# Reshaping a minibinder interface on a Rieske domain

The surface covered by this binder is formed mainly by β-strands rich in aromatic side chains, with a helical segment supplying a threonine and a glutamate. It belongs to the Rieske domain of the N,N-dimethyl phenylurea N-demethylase alpha subunit from *Sphingobium* sp. All structures and effects on binding described here are computed predictions, not laboratory measurements.

Target sequence: WVFVAHETEIPKSGDFVLRKVGLDQVIVTRSAGGAINVLLNHCRHRGTEVCHEDSGNTTHFKCPYHGWIYKNDGDFVGAPAMREAYGGRLDSKKNGLLRAPQVESYHGFIFT

Starting binder sequence: QHFPFSSAQLIRLLRQAIREFERRLRDERDKLSRETLRTIQEILVYARELLREAQREYRRRQHQ

Computed backbone of the complex, before any changes:
Amino acid sequence: WVFVAHETEIPKSGDFVLRKVGLDQVIVTRSAGGAINVLLNHCRHRGTEVCHEDSGNTTHFKCPYHGWIYKNDGDFVGAPAMREAYGGRLDSKKNGLLRAPQVESYHGFIFT
Amino acid sequence: QHFPFSSAQLIRLLRQAIREFERRLRDERDKLSRETLRTIQEILVYARELLREAQREYRRRQHQ
């Protein structure tokens, strides 16, 4: 287990921080409804980073390579050329940002 | 409810959290807003209280 963030670092809906976990980066987000998410900063398409700021507020992350768009809870929303390039829709449940496999909290301290 | 950490694990994890925030105050202070600085200082006060509590619980278990 490794410390990632404290929940008071992301007090409002849309708040996020970028944190390093071993060789990877995670985005710790507060999404709509107040849920806290720990997401790998790795686009599902080409593996590029989708978040480039150490902190901020957003409802979506956009991959700079092909414009894949994710909600701040990790769900895949779409890609600009989706209909033209892929002949249809990608499964949003299968193509979301990967989640940290285990997340626990203790008095607002978040561990993964 | 369901609490996955032992007192020894919690001591280690709280120490790690404290060290990370202390590092940010030492190495990144010029990049921190006044509000962020206040938040970090409040987190540190709370973490140190929790650490002392976890250390007391660890000692209690060694005597029982």

The 64-residue binder meets the target with an N-terminal loop and two helices. The loop lies against target Trp1, Glu104, Tyr106 and Phe111. Helix 1 runs from target Trp1 across Phe3 to Glu9, and helix 2 extends from target Thr8 over His6 and Phe109 to His107. Every substitution is made in the binder, and each round is compared with the incumbent, the best design so far.

## Round 1: Ala17→Leu

Ala17→Leu scores slightly below the starting design, which remains the incumbent. In helix 1, alanine rests against target Phe3 and Phe109. Leucine also reaches Phe111, but neighboring binder Gln16 loses its hydrogen bond to the backbone of target Phe3. The added bulk may disturb an already close fit.

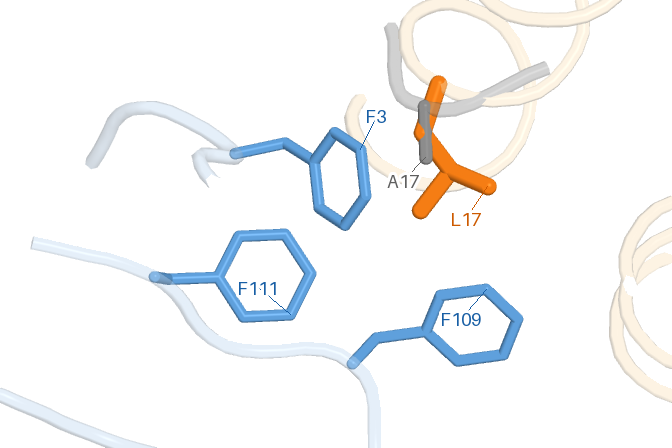
Ala17→Leu is shown with the old side chain in gray, the new one in orange, and target Phe3, Phe109 and Phe111 in blue. The close-ups each come from a single predicted structure, whose polar contacts are dashed; the text counts only contacts that most of the models share.

## Round 2: Pro4→Ile/Ser7→Trp/Thr39→Arg

With Pro4→Ile/Ser7→Trp/Thr39→Arg, predicted affinity is about unchanged, and the incumbent stays. Loop position 4 trades target Glu104 for Trp1, while binder Trp7 only grazes target Tyr106. In helix 2, Arg39 hydrogen-bonds to the backbone of target Thr8, where threonine made a simple contact. Together these bring no net advantage.

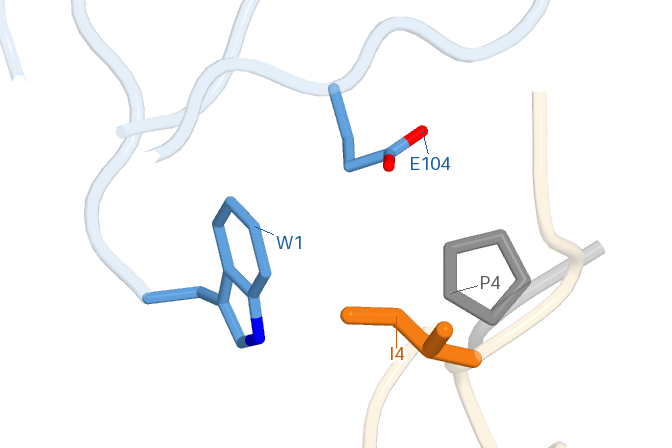
Pro4→Ile is shown with target Trp1 and Glu104.

## Round 3: Arg12→Trp/Ile43→Leu/Leu50→Tyr

Arg12→Trp/Ile43→Leu/Leu50→Tyr is inferior by the score. Binder Tyr50 adds a hydrogen bond to target His107, but Tyr46 loses its own. Position 12 gives up its bond to the backbone of target Trp1, and binder positions 17 and 43 lose contact with target Phe109. The losses plausibly outweigh the gains, though no single substitution can be blamed.

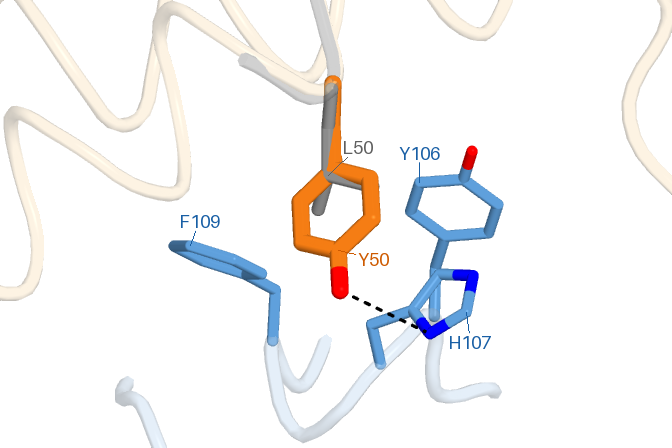
Leu50→Tyr appears with target Tyr106, His107 and Phe109.

## Round 4: Leu13→Arg/Arg24→Asp

Predicted affinity falls with Leu13→Arg/Arg24→Asp. In the incumbent's helix 1, Leu13 lies against target Trp1 and Phe111, and Arg24 forms a salt bridge with target Glu9. The variant docks differently, with Arg13 at target Thr8 and Asp24 hydrogen-bonded to target Tyr106 and His107. Charging a hydrophobic position while reversing a paired charge probably disfavors the original arrangement.

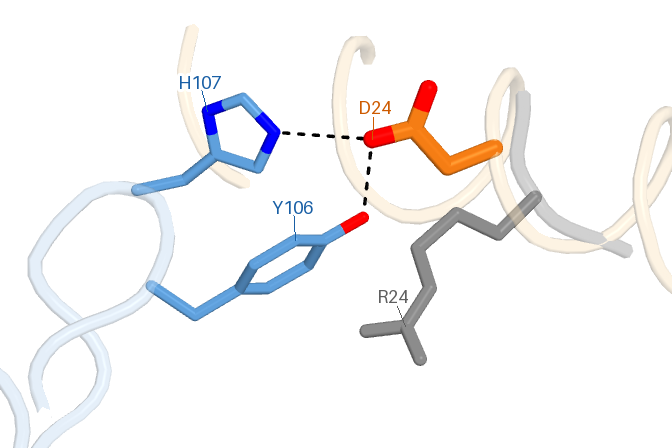
Arg24→Asp is shown with target Tyr106 and His107, the old binder overlaid on the new pose.

## Round 5: Gln16→Leu/Arg24→Tyr/Ile43→Ser

Gln16→Leu/Arg24→Tyr/Ile43→Ser scores far below the incumbent. The variant cannot be placed reliably, so only the old contacts offer clues. Leucine cannot supply glutamine's hydrogen bond to target Phe3, tyrosine cannot form a salt bridge with target Glu9, and serine offers little surface to target His6 and Phe109. Any of these could contribute.

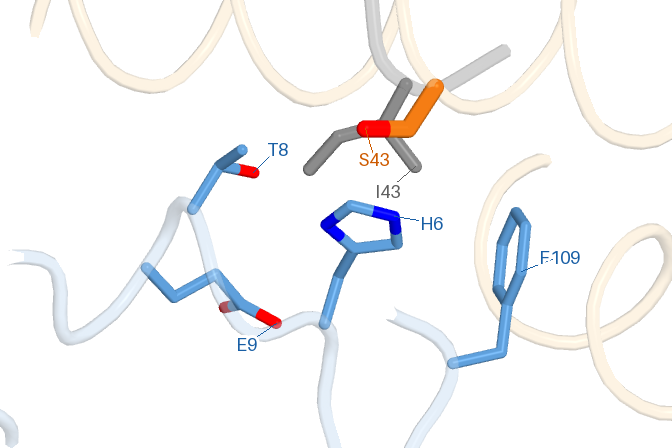
Ile43→Ser is drawn with target His6, Thr8, Glu9 and Phe109.

## Round 6: Leu13→Asp/Phe21→Ile/Thr39→Gln

Leu13→Asp/Phe21→Ile/Thr39→Gln scores about level with the incumbent and is not kept. Despite its charge, Asp13 still contacts target Trp1 and Phe111, and it hydrogen-bonds to the Trp1 backbone. Ile21 keeps target Phe3 but loses Glu9, while Gln39 bonds to the backbone of target Thr8. New polar contacts may offset lost packing.

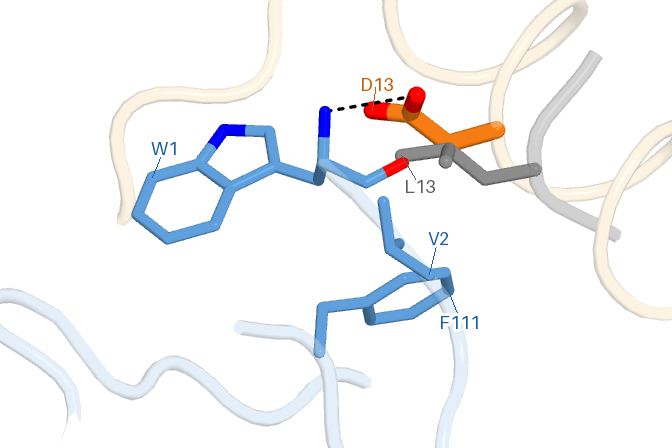
Leu13→Asp appears with target Trp1, Val2 and Phe111.

## Round 7: Ile43→Asn/Tyr46→Leu

The helix 2 pair Ile43→Asn/Tyr46→Leu is slightly inferior by the score. Asn43 keeps target His6 and gains a hydrogen bond to Thr8, but no longer touches Phe109. Leu46 meets that ring instead, giving up tyrosine's bond to target His107. This round alone cannot separate the two effects.

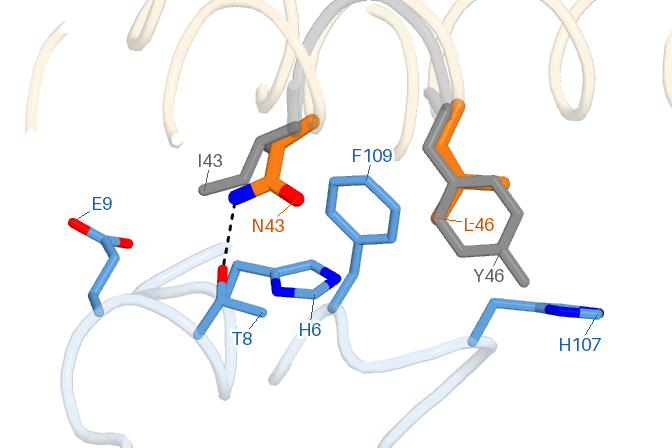
Ile43→Asn/Tyr46→Leu is shown with target His6, Thr8, Glu9, His107 and Phe109.

## Round 8: Phe21→Trp

With Phe21→Trp, predicted affinity falls sharply. The phenylalanine in helix 1 sits against target Phe3 and Glu9, whereas the tryptophan variant yields no dependable complex. The larger indole ring is probably too bulky for this site.

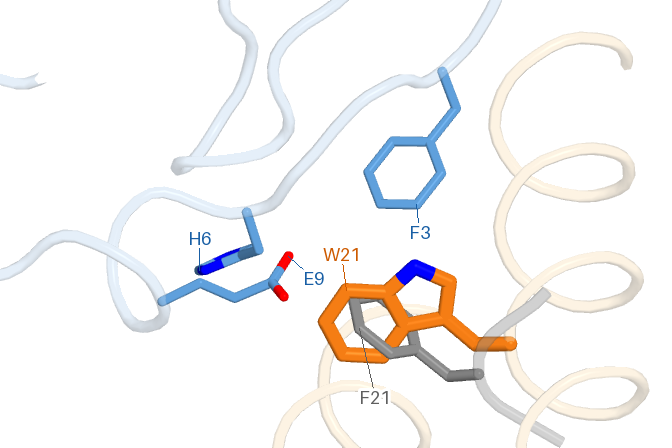
Phe21→Trp is drawn with target Phe3, His6 and Glu9.

## Round 9: Phe3→Ser/Thr39→Arg

Phe3→Ser/Thr39→Arg scores above the incumbent and replaces it. In the binder's loop, Ser3 maintains contact with target Tyr106, and Phe5 now reaches that ring too, perhaps because the smaller serine leaves room. Arg39 hydrogen-bonds to the backbone of target Thr8. The same bond accompanies no gain in round 2, so arginine cannot simply be given the credit.

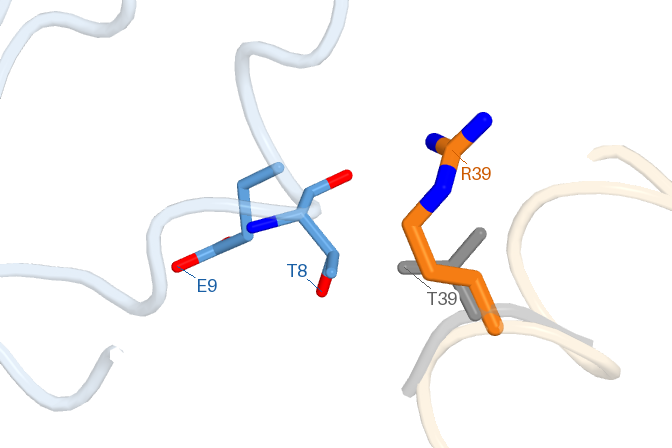
Thr39→Arg appears with target Thr8 and Glu9.

## Round 10: Tyr46→Leu

Predicted affinity rises with Tyr46→Leu, which is carried forward. Position 46 exchanges a hydrogen bond to target His107 for hydrophobic contact with Phe109. Covering that ring seems worth more than a bond for which water can compete. This also points to Asn43 as the liability in round 7, although the backgrounds differ.

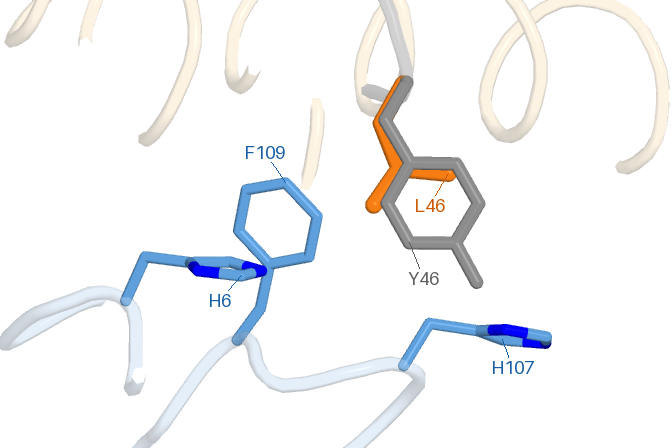
Tyr46→Leu is shown with target His6, His107 and Phe109.

## Round 11: Phe21→Tyr

Phe21→Tyr leaves predicted affinity about the same, and the incumbent stands. The ring still meets target Phe3 and Glu9, and the hydroxyl adds hydrogen bonds to Glu9 and the His6 backbone. Meanwhile, binder Arg39 loses its bond to target Thr8, which may cancel the benefit.

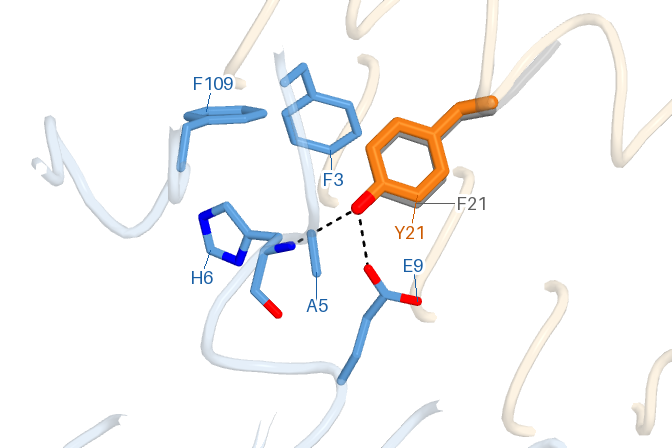
Phe21→Tyr is drawn with target Phe3, Ala5, His6, Glu9 and Phe109.

## Round 12: Leu10→Arg

Leu10→Arg scores slightly below the incumbent. This helix 1 position keeps its contact with target Tyr106 and adds a hydrogen bond to it. However, binder Arg12 and Arg39 lose their bonds to the target backbone, so the local gain appears to carry a cost elsewhere.

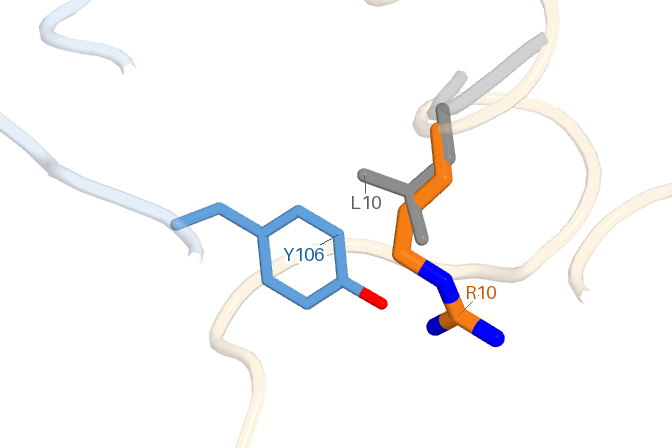
Leu10→Arg appears with target Tyr106.

## Round 13: Leu13→Ile

By the score, Leu13→Ile is inferior. Leucine spans target Trp1 and Phe111, but isoleucine, which branches nearer the backbone, reaches only Phe111. The hydrogen bond to the Trp1 backbone also passes from binder Arg12 to Gln16. Since aspartate retains both aromatic partners in round 6, shape may matter more here than hydrophobicity alone.

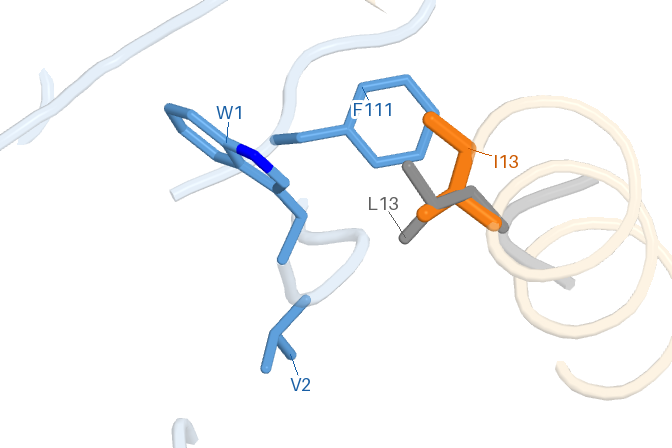
Leu13→Ile is shown with target Trp1, Val2 and Phe111.

## Round 14: Leu13→Ala/Arg24→Phe/Arg39→Met

Predicted affinity falls steeply with Leu13→Ala/Arg24→Phe/Arg39→Met, and the binder's placement becomes uncertain. The substitutions shorten the side chain that spans target Trp1 and Phe111, remove the charge paired with Glu9, and take away a hydrogen-bond donor to Thr8. Their individual shares are unknown.

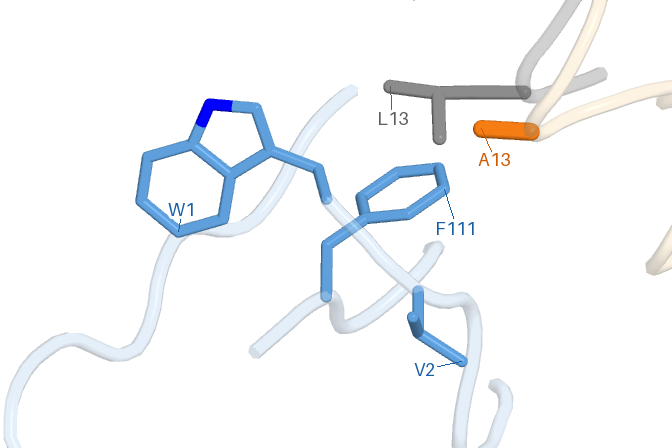
Leu13→Ala is drawn with target Trp1, Val2 and Phe111.

## Round 15: Ile43→Tyr/Ala47→Trp

Ile43→Tyr/Ala47→Trp is far inferior by the score, and no trustworthy complex emerges. The original residues lie one turn apart in helix 2, both against target Phe109, with Ile43 also meeting target His6. Two large rings probably prevent the helix from settling onto this surface.

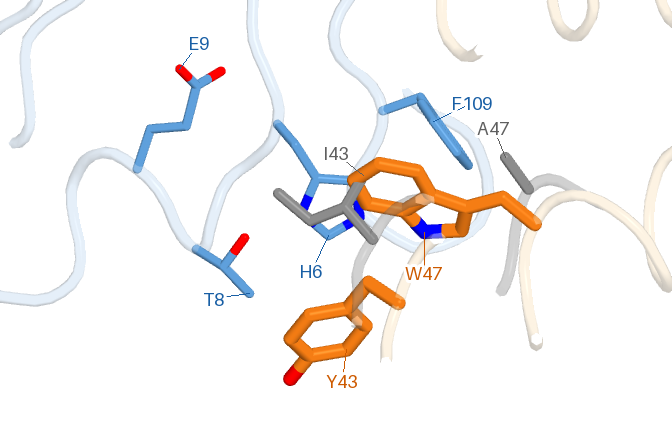
Ile43→Tyr/Ala47→Trp appears with target His6, Thr8, Glu9 and Phe109.

## Round 16: Arg39→Met

On its own, Arg39→Met scores slightly below the incumbent. Methionine touches target Glu9 but loses arginine's contact and backbone hydrogen bond with Thr8. So small a penalty suggests that this substitution alone does not account for round 14.

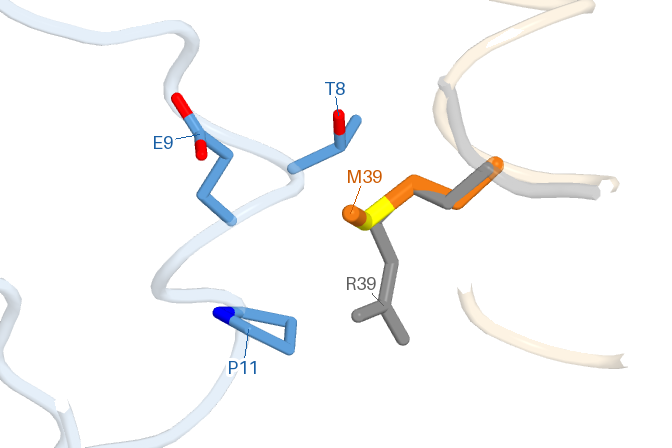
Arg39→Met is shown with target Thr8, Glu9 and Pro11.

## Round 17: Gln9→Met/Glu20→His/Phe21→Tyr

Gln9→Met/Glu20→His/Phe21→Tyr is slightly superior by the score and becomes the incumbent. Binder position 9 only brushes target Trp1, before and after. His20 keeps target Phe3 and adds contact with Arg19, while Tyr21 again hydrogen-bonds to target His6 and Glu9. Unlike in round 11, binder Arg39 retains its bond to target Thr8. The modest gain belongs to the set as a whole.

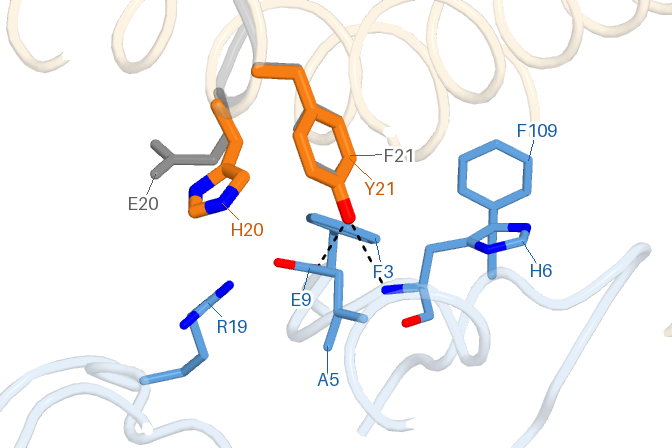
Glu20→His/Phe21→Tyr is drawn with target Phe3, Ala5, His6, Glu9, Arg19 and Phe109.

## Round 18: Tyr21→Gln

With Tyr21→Gln, predicted affinity falls. Glutamine preserves the hydrogen bond to target Glu9 but loses the Phe3 contact and the His6 backbone bond. Binder Arg39 also shifts from target Thr8 to Pro11. A polar group alone seems a poor replacement for the ring.

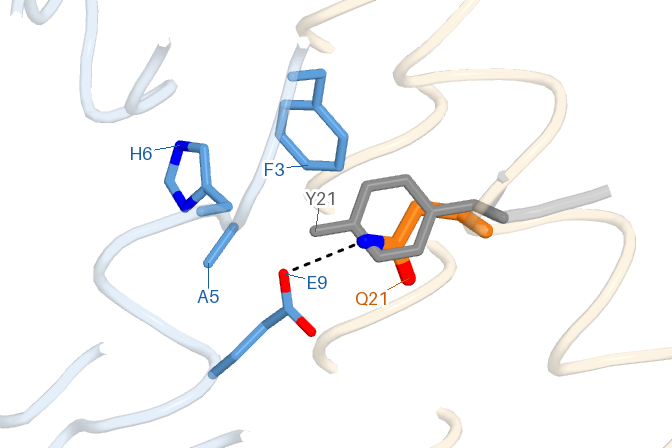
Tyr21→Gln appears with target Phe3, Ala5, His6 and Glu9.

## Round 19: Arg39→Met

In the current background, Arg39→Met scores about level with the incumbent, so arginine stays. Methionine lacks the backbone hydrogen bond but now touches both target Thr8 and Glu9. Keeping the Thr8 contact may explain why the small penalty of round 16 does not recur.

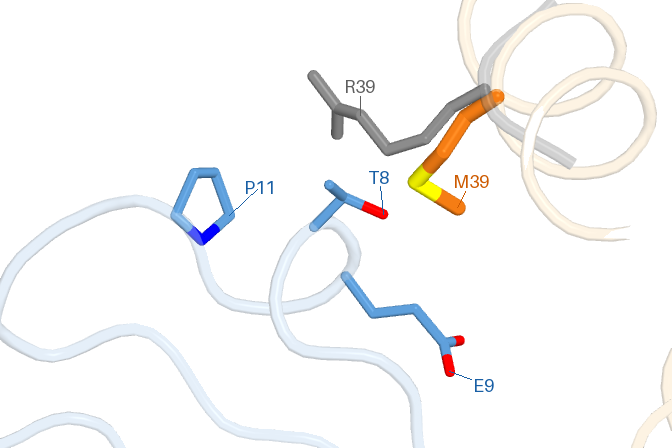
Arg39→Met is drawn with target Thr8, Glu9 and Pro11.

## The final design

The round 17 variant is the best overall and scores far above the starting design. It carries Phe3→Ser/Gln9→Met/Glu20→His/Phe21→Tyr/Thr39→Arg/Tyr46→Leu, and its interface is predicted with confidence.

Final binder sequence: QHSPFSSAMLIRLLRQAIRHYERRLRDERDKLSRETLRRIQEILVLARELLREAQREYRRRQHQ

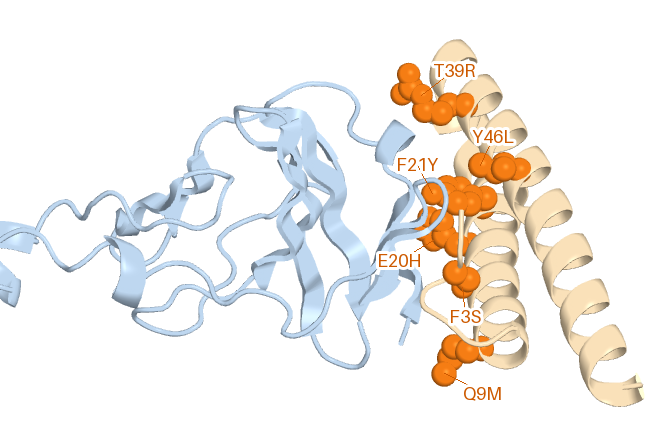
The whole final complex shows the target in pale blue and the binder in pale orange, with side chains that differ from the start as orange spheres.

## What this target wants from a binder

The predictions favor closely fitted hydrophobic side chains over the target's aromatic rings. Binder Ala17, Ile43, Leu46, Ala47 and Leu50 surround target Phe109, with leucine preferred to tyrosine at 46 and alanine slightly preferred to leucine at 17. Position 13 is best served by a side chain that reaches both target Trp1 and Phe111, as leucine does.

At binder position 21, they favor nonpolar contact with target Phe3, supplied about equally well by phenylalanine and tyrosine. Nearby, Arg24 pairs with target Glu9. Every variant lacking this arginine scores lower, although it is never changed alone. Position 39 is more permissive, accepting several side chains that stay in contact with target Thr8.

The predictions disfavor tryptophan or glutamine at 21, isoleucine at 13, and large rings at 43 and 47 together. Polar residues at 43 also look unfavorable, though they appear only in combinations. Across this surface, an added hydrogen bond seldom raises predicted affinity when it costs an existing bond or a well-fitted hydrophobic contact.